Reading a minibinder against bacterial superoxide dismutase, one mutant at a time

Target, a superoxide dismutase from bacteria: MTAPDFNRRSFVKLSIAAGAVAATPAAFAQDKPAAGFSLPALPYKAADLEPHIDAKTMEIHHGKHHQAYITNLNTAVAANSYLQGKPIEDLVANLPKIEDEAVKMNVRNNAGGHWNHTFFWEIMAPAGKGGQPSDKLAAAIKSAFGSMDDFKKLFGESATKRFGSGWAWLIVKDGKLKVVSTPNQDNPLMKGIVPDSDLGTPILALDVWEHAYYLHYQNRRPDYITAWWNVVNWTEVEKRFAKA

Starting minibinder, the first parent: MSEEDRQIVEEIKRLAEEYRRTGDEAIKAEMFRLVKELADKNPELILDLVDNMFRGEGGIERILRQ

Predicted complex (target, then binder):
């Protein structure tokens, strides 16, 4: 026995009984709604990011990994009434208000995982469908980094050099663009968790956990990063930039 | 997970430890061969393994970069 399956089994024992219970007591679930998060649909088909991100990775990453963060988060929220009814952004931004350290760590990992992956799917698009940066975004990139090429190089280096599993981000901080990275499922909204220098409004993200690229790219994270530029949804990045 | 898959997982873990201790490139090559074999057969399992074995530190990839 090498890998513990206990998390999946333990998870089910607290069951609001999503799968099997939903088949039989769906009517009961409607009469007694549970506050909970659900897996957002991908904005495209799992195969639509090929050849840059393989369909099998997208199926597992979205359908298993993202779903597991949601399932674990819902379990934590169901067990702790003071967390119920809060939007995901509140859970992420207010982690220091959670006094129980085990609950805080659970929410940090699973709310972070849910938020990060929801964001990630939204800022990607099939190759050729992501548009281009607006003149305003392009000017901001030039102002902060010197050029689009210099920005991509800095971002790629940050993503490559993120030791272990984590995320690379483009954020708006104090009206300026900045590249940062975070470990695990931490993100730039996590006040009191990530360093103040890494706090900001994310507009672009790249998942560099091994599960994001290992089937197609194995240990070649830089090749994954290079390919991923082809599937950035610049239209969506621009919308987030305009609101930041 | 099949009994064959479990045995492959155990061998991958054993080879990773031995590679870390010895630096033997033949051990690294055999480890990669088994990882690829398991990935072709059971991609969900291998993604869980790479995340779990080396969580937070880059997992298998960090070992392989040394």
């Amino acid at each position: 026995m090498t890998a513990p399956d206990f998390n999946r089994r333990s998870f089910v024992k607290l069951s609001i009984a999503a799968g099997a219970v939903a088949a039989t007591p769906a009517a009961f679930a409607q009469d007694k709604p549970a506050a909970g998060f659900s897996l957002p649909a991908l904005p495209y088909k799992a195969a639509d990011l090929e050849p840059h991100i393989d369909a099998k990775t997208m199926e597992i990453h979205h359908g298993k990994h993202h779903q597991a963060y949601i399932t674990n988060l819902n379990t934590a929220v169901a067990a702790n009434s003071y967390l119920q009814g809060k939007p995901i952004e509140d859970l992420v931004a207010n982690l220091p208000k959670i006094e129980d350290e085990a609950v805080k760590m659970n929410v940090r990992n699973n709310a972070g995982g849910h938020w990060n992956h929801t964001f990630f799917w939204e800022i990607m698009a099939p190759a050729g469908k992501g548009g281009q940066p607006s003149d305003k975004l392009a000017a901001a990139i030039k102002s902060a980094f010197g050029s689009m090429d210099d920005f991509k190089k800095l971002f790629g280096e940050s993503a490559t050099k993120r030791f272990g599993s984590g995320w690379a981000w483009l954020i708006v901080k104090d009206g300026k663009l900045k590249v940062v990275s975070t470990p695990n499922q931490d993100n730039p909204l996590m006040k009191g968790i990530v360093p103040d220098s890494d706090l900001g409004t994310p507009i672009l993200a790249l998942d560099v956990w091994e599960h994001a690229y290992y089937l197609h790219y194995q240990n070649r994270r830089p090749d994954y990063i290079t390919a991923w530029w082809n599937v950035v949804n610049w239209t969506e990045v621009e919308k987030r930039f305009a609101k930041a | 997970m099949s009994e064959e898959d479990r045995q492959i997982v155990e061998e991958i873990k054993r080879l990773a430890e031995e590679y870390r201790r010895t630096g033997d490139e033949a051990i690294k090559a055999e480890m990669f061969r088994l990882v690829k074999e398991l990935a072709d057969k059971n991609p969900e399992l291998i993604l869980d393994l790479v995340d779990n074995m080396f969580r937070g530190e880059g997992g298998i990839e960090r070992i392989l970069r040394q």

The structures and the binding effects described here were all calculated; none was measured in a laboratory.

1. What does G58L do in the loop between helices 3 and 4 of the binder? Prediction: predicted affinity hardly moves, so the parent keeps Gly58. Glycine has no side chain to offer the target, and Leu58 finds no steady partner there either. The binder does settle in a slightly shifted position, where its Phe54 meets the target's Glu210 and Tyr214 and its Arg55 meets Ser165. Those contacts come with the shift, not from Leu58 itself. A greasy side chain probably adds little when it has no surface to cover.

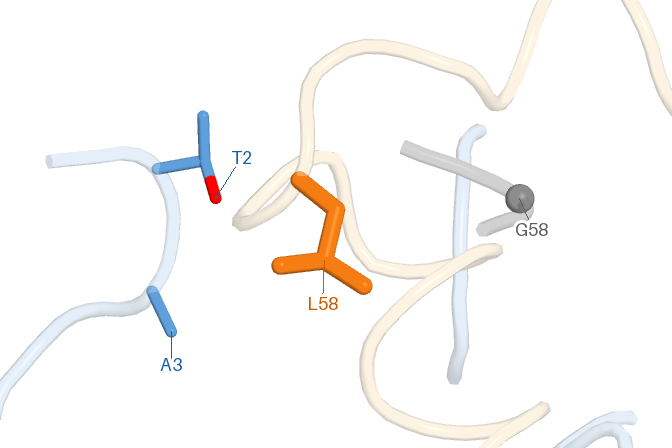
G58L in close-up, with the old side chain in gray, the new one in orange, and target residues Thr2 and Ala3 in blue. Each close-up shows one of several predicted models, with close polar atoms joined by dashes; the text goes by what most predictions agree on, which may be fewer bonds.

2. What happens when two negative charges are removed at once, with E10L in helix 1 and E37Q in helix 2? Prediction: predicted affinity increases, and both replacements are carried into the new parent. Neither position touches the target steadily, before or after. The binder shifts again, bringing its Tyr19 against the target's Phe163 and its Phe54 against Glu210. Leucine is nonpolar, while glutamine is close to glutamate in size but uncharged. The contacts do not show how either change helps, and the pair cannot be split from this mutant alone.

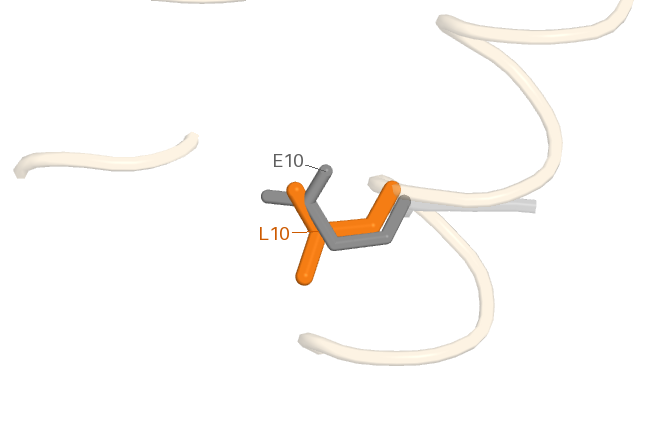
E10L in close-up, at a position with no target residue near enough to be drawn.

3. What if F32H in helix 2 is joined by D51L and G56P in the loop after helix 3? Prediction: the mutant gains predicted affinity, and all three replacements stay. Phe32 packed on the target's Tyr214; His32 keeps that contact and adds Glu210 and Asn219. Asp51 had hydrogen bonds to His211 and lay near the like-charged Glu210, whereas Leu51 rests on His65 and His211. Pro56 now touches Asn184, where Gly56 touched nothing. Elsewhere, the binder's Lys28 pairs with Glu210 and its Asp48 with Lys64, while Arg55 loses a hydrogen bond to Asn184. Histidine, both aromatic and polar, plausibly suits this mixed patch, but the gain belongs to the trio.

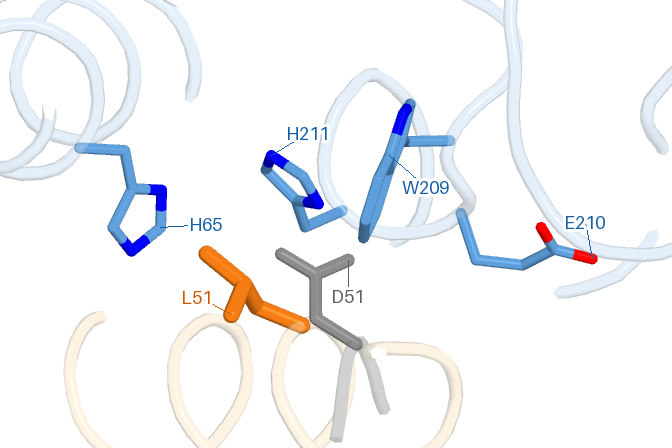
D51L in close-up, with target residues His65, Trp209, Glu210 and His211.

4. How does the new parent respond to K13E in helix 1 together with L51D and P56G in the loop? Prediction: predicted affinity decreases sharply, and none of the three is kept. Asp51 recovers its hydrogen bonds to the target's His211 and its place near Glu210, and Gly56 gives up the contact with Asn184. Position 13 touches nothing steadily in either form, though its charge flips from positive to negative. The binder's Lys28 also loses its salt bridge with Glu210, and Tyr19 leaves Phe163. Losing proline's contact may contribute, but three replacements made together cannot be ranked against each other.

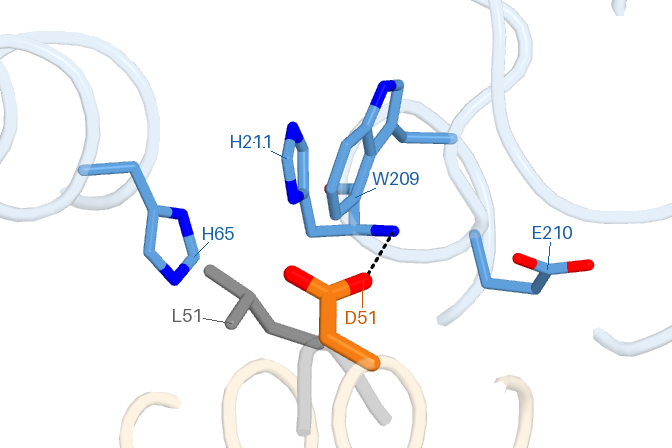
L51D in close-up, with target residues His65, Trp209, Glu210 and His211.

5. Can the end of the same loop accept two larger nonpolar residues, E57F and G58L? Prediction: a steep fall in predicted affinity, so the parent is unchanged. In the parent, Glu57 only grazes the target's Asn109, and Gly58 has no steady contact. With both replacements in place, the model no longer settles on a dependable way for the binder to sit, so there are no new contacts to interpret. Two nonpolar side chains in a loop that had little to pack against may be a poor fit, but this mutant cannot say which one matters more.

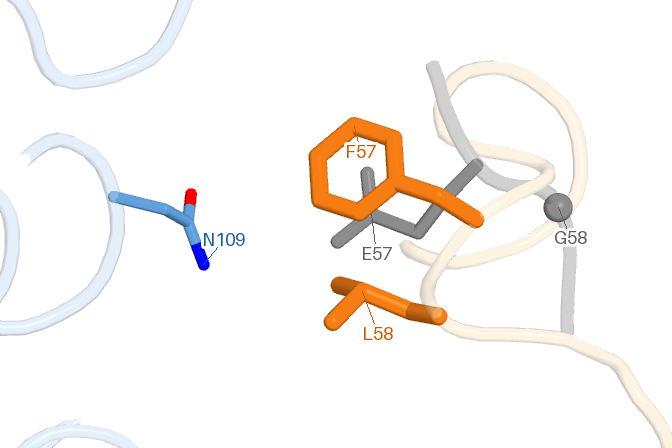
E57F and G58L in close-up, with target residue Asn109.

6. And E57F on its own, with Gly58 left in place? Prediction: predicted affinity again drops a long way, and Glu57 stays in the parent. The dependable placement is lost here too, leaving only the old, slight contact between Glu57 and the target's Asn109 for comparison. Phenylalanine is bulky and nonpolar where glutamate is charged, which may suit the polar Asn109 badly. Since this single replacement is enough to cause a large drop, Leu58 is not needed to explain the previous result.

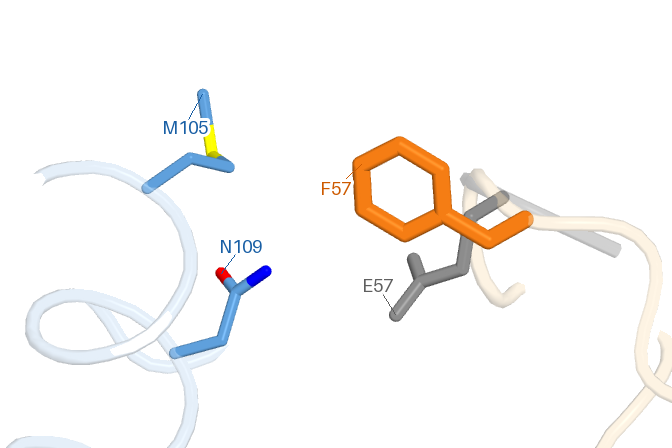
E57F in close-up, with target residues Met105 and Asn109.

7. What do A16K and R20H do in helix 1? Prediction: the pair raises predicted affinity, and both join the parent. Lysine puts a long, positively charged chain where alanine had a small one, while histidine is smaller than the arginine it replaces. Neither position has a steady contact with the target in either form. The one listed change is a loss, as the binder's Ile46 no longer packs on Leu215. The contacts therefore do not explain the improvement, and the two replacements share the credit.

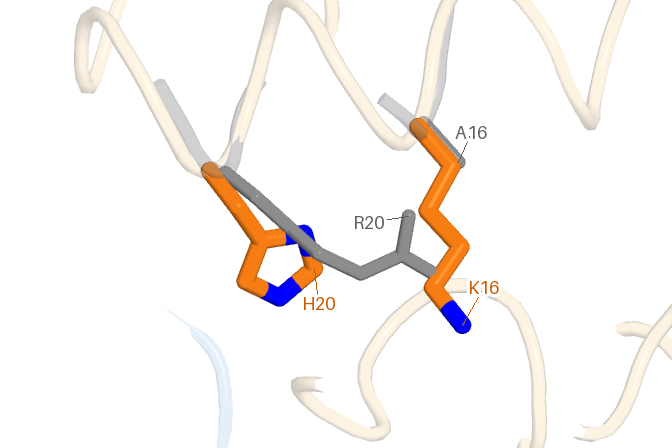
R20H and A16K in close-up, at positions with no target residue near enough to be drawn.

8. Does G59S, at the start of helix 4, change anything? Prediction: yes, predicted affinity falls far below the parent's, and Gly59 is retained. Neither glycine nor serine makes a steady contact with the target here. The binder's Leu51 even picks up Trp209. Nothing at the interface accounts for so large a loss. One possibility is an effect within the binder, because glycine is more flexible than serine, but the contacts cannot test that.

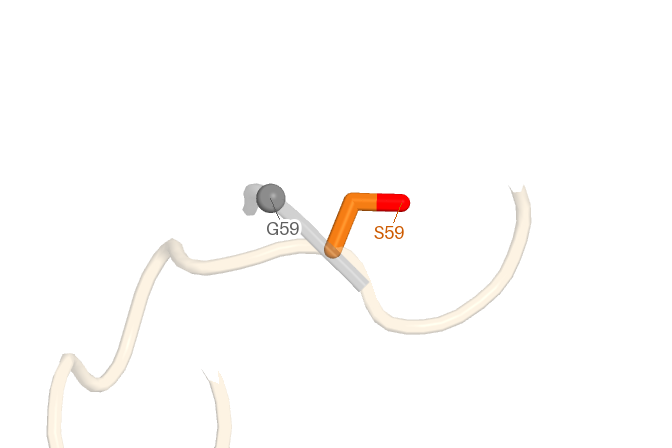
G59S in close-up, at a position with no target residue near enough to be drawn.

9. Is a larger ring better at position 51, with L51F tried beside E25D in helix 2? Prediction: this mutant loses much of its predicted affinity, and neither replacement is kept. Phe51 holds on to the target's His65 and His211 and reaches Ala68 and Tyr69 as well. Asp25 keeps the negative charge on a shorter side chain and, like Glu25, merely grazes Phe163. Other contacts appear, including a hydrogen bond from Glu57 to Asn110, while Tyr19 lets go of Phe163. Phenylalanine may simply be too large for this spot, although E25D could share the blame. More contacts do not guarantee a better prediction.

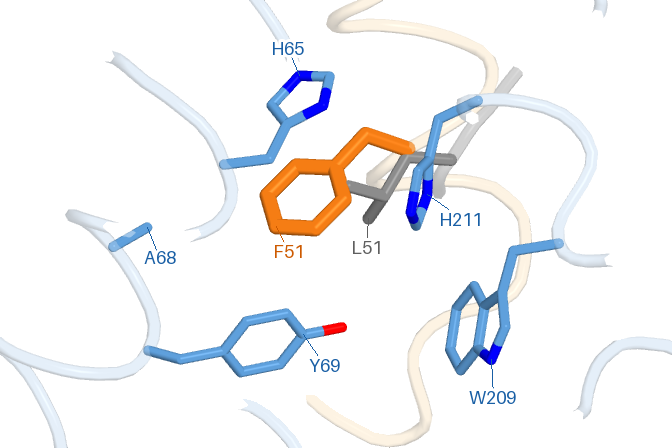
L51F in close-up, with target residues His65, Ala68, Tyr69, Trp209 and His211.

10. Would a ring with a hydroxyl do better, as in L51Y combined with D48E in helix 3? Prediction: predicted affinity decreases by a large margin, and the parent stands. Tyr51 packs on the target's His65, Tyr69 and His211 and forms a hydrogen bond with Tyr69. Asp48 had a hydrogen bond to His65, but Glu48, with the same charge on a longer chain, has no steady contact. The binder's Val50 also loses His211. The missing bond at position 48 may be part of the cost, though the two replacements cannot be separated.

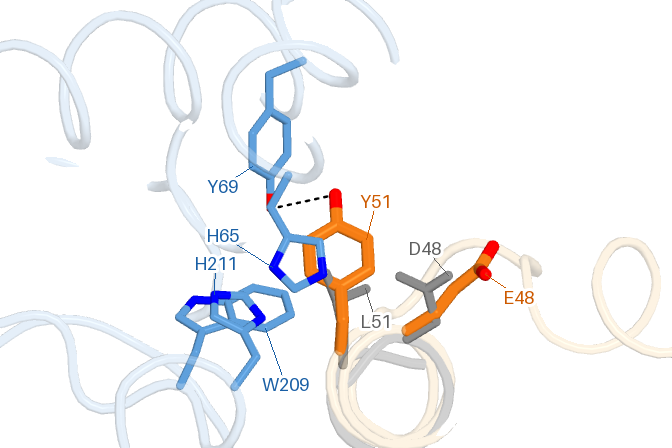
L51Y and D48E in close-up, with target residues His65, Tyr69, Trp209 and His211.

11. What follows from H32R in helix 2 and R55E in the loop? Prediction: a severe loss of predicted affinity, with His32 and Arg55 both retained. In the parent, His32 hydrogen-bonds to the target's Glu210 and packs on Tyr214 and Asn219, while Arg55 packs on Trp209. The mutant has no dependable placement, so its own contacts cannot be read. Arginine lacks histidine's aromatic ring, which may make it a weaker match for Tyr214. At position 55 the charge is reversed, and either change could be responsible.

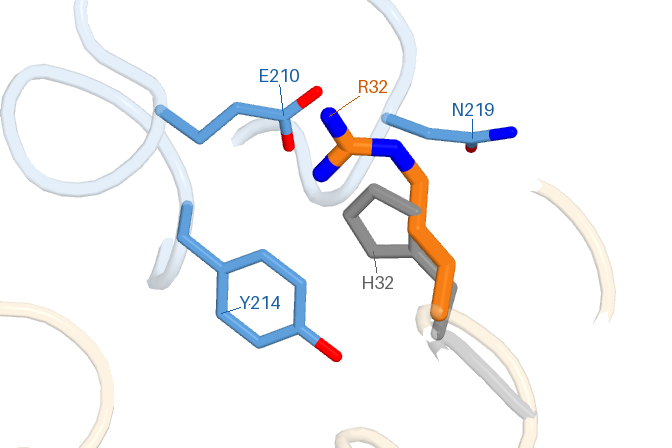
H32R in close-up, with target residues Glu210, Tyr214 and Asn219.

12. Is a smaller nonpolar residue enough at position 51, with L51V as the only replacement? Prediction: no, predicted affinity falls heavily and Leu51 remains. Val51 still packs on the target's His211 but trades His65 for Trp209. Pro43 gains Ile60 and Ile46 gains Leu215, yet the binder loses the Lys28 salt bridge with Glu210, the Asp48 hydrogen bond to His65, and Val50's contact with His211. Valine is smaller than leucine and, being nonpolar, offers no hydrogen bond of its own to make up for those losses.

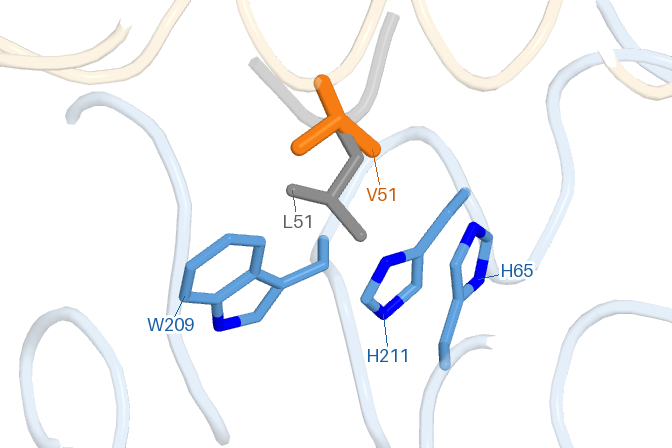
L51V in close-up, with target residues His65, Trp209 and His211.

13. What if helix 3 swaps character at two places, with E44L and V50E? Prediction: predicted affinity drops steeply, and the parent keeps Glu44 and Val50. Glu44 packed on the target's Ile60 and formed a salt bridge with Lys64; Leu44 touches only Leu215. Val50 packed on Glu210, His211 and Tyr214. Glu50 instead hydrogen-bonds to His211 and meets Trp209 and Glu210, the latter a like charge. The binder also sits differently. Leucine cannot replace the salt bridge with Lys64, a likely part of the loss, but V50E may matter as well.

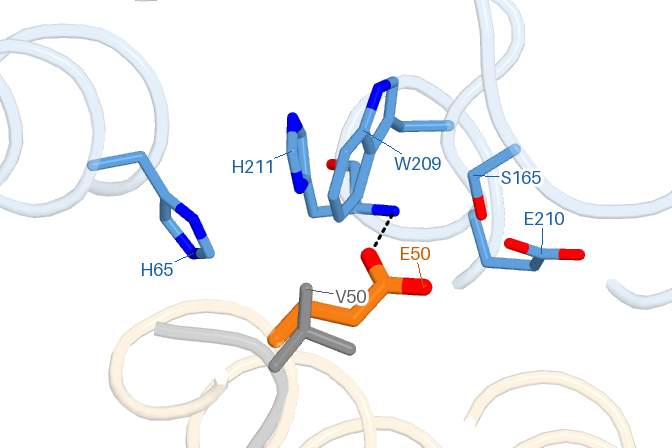
V50E in close-up, with target residues His65, Ser165, Trp209, Glu210 and His211.

14. What does reversing the charge at that first position, E44K alone, do? Prediction: it sends predicted affinity far down, and Glu44 stays. The parent's Glu44 packs on the target's Ile60 and pairs with Lys64. With Lys44 the model finds no dependable placement. Two positive charges facing each other would be expected to repel, which fits the loss. No other replacement shares the blame here.

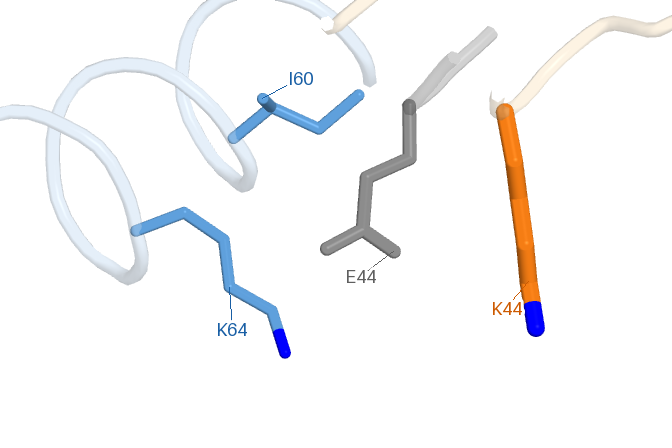
E44K in close-up, with target residues Ile60 and Lys64.

15. How does L51D fare alone in the current parent? Prediction: predicted affinity increases, and Asp51 is carried forward. Leu51 packed on the target's His65 and His211. Asp51 packs on Trp209 and His211 and hydrogen-bonds to both the side chain and the backbone of His211, despite lying near the like-charged Glu210. His32 now hydrogen-bonds to Tyr214, and Asn52's backbone to Ser165. The binder gives up Lys28's salt bridge with Glu210 and Tyr19's contact with Phe163. The polar bonds to His211 may outweigh those losses. The same replacement was part of mutant 4, which fell, so its companions there or the earlier parent may have made the difference.

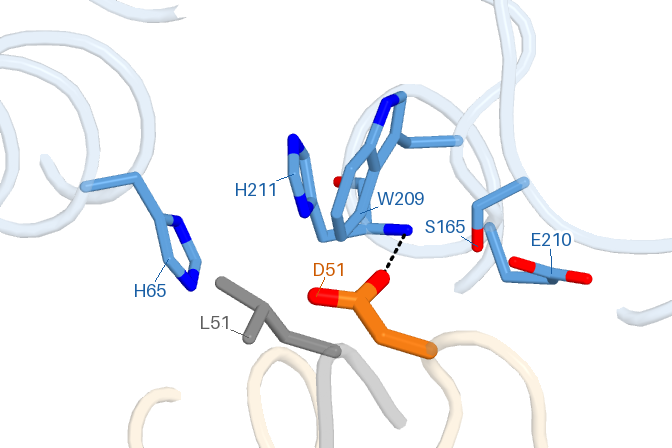
L51D in close-up, with target residues His65, Ser165, Trp209, Glu210 and His211.

This last mutant is the best design overall, with predicted affinity far above the start. It carries E10L, A16K, R20H, F32H, E37Q and G56P, and has the original Asp at position 51.

Final design: MSEEDRQIVLEIKRLKEEYHRTGDEAIKAEMHRLVKQLADKNPELILDLVDNMFRPEGGIERILRQ

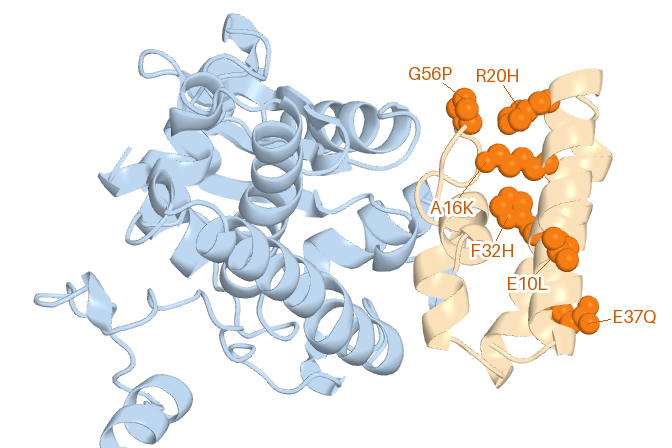
The whole final complex, with the target in pale blue, the binder in pale orange, and side chains that differ from the start as orange spheres.

What does this target want from a binder? The predictions favor a nonpolar core from Val35, Pro43, Leu47 and Val50, set against the target's Lys56, Ile60, Tyr214 and Leu215. Most of that core was never varied; only Val50 was, and only alongside another replacement. Around it, polar residues need the right partners. Position 44 favors a negative charge facing Lys64, and a positive one there is best avoided. Asp48 suits His65, though its longer cousin was tested only in company. Position 32 appears to favor histidine beside Tyr214 and Asn219, again with shared evidence. Asn52, never varied, bonds with Ser165, Asn184 and Glu210.

Position 51 favors aspartate bonded to His211, with leucine workable in an earlier parent. Valine is unfavorable, and the larger rings did poorly in combination. Away from the main contacts, the predictions advise against phenylalanine at position 57 and serine at position 59. The gains that came with the helix 1 replacements and E37Q remain unexplained by contacts, so they are better treated as leads than as rules.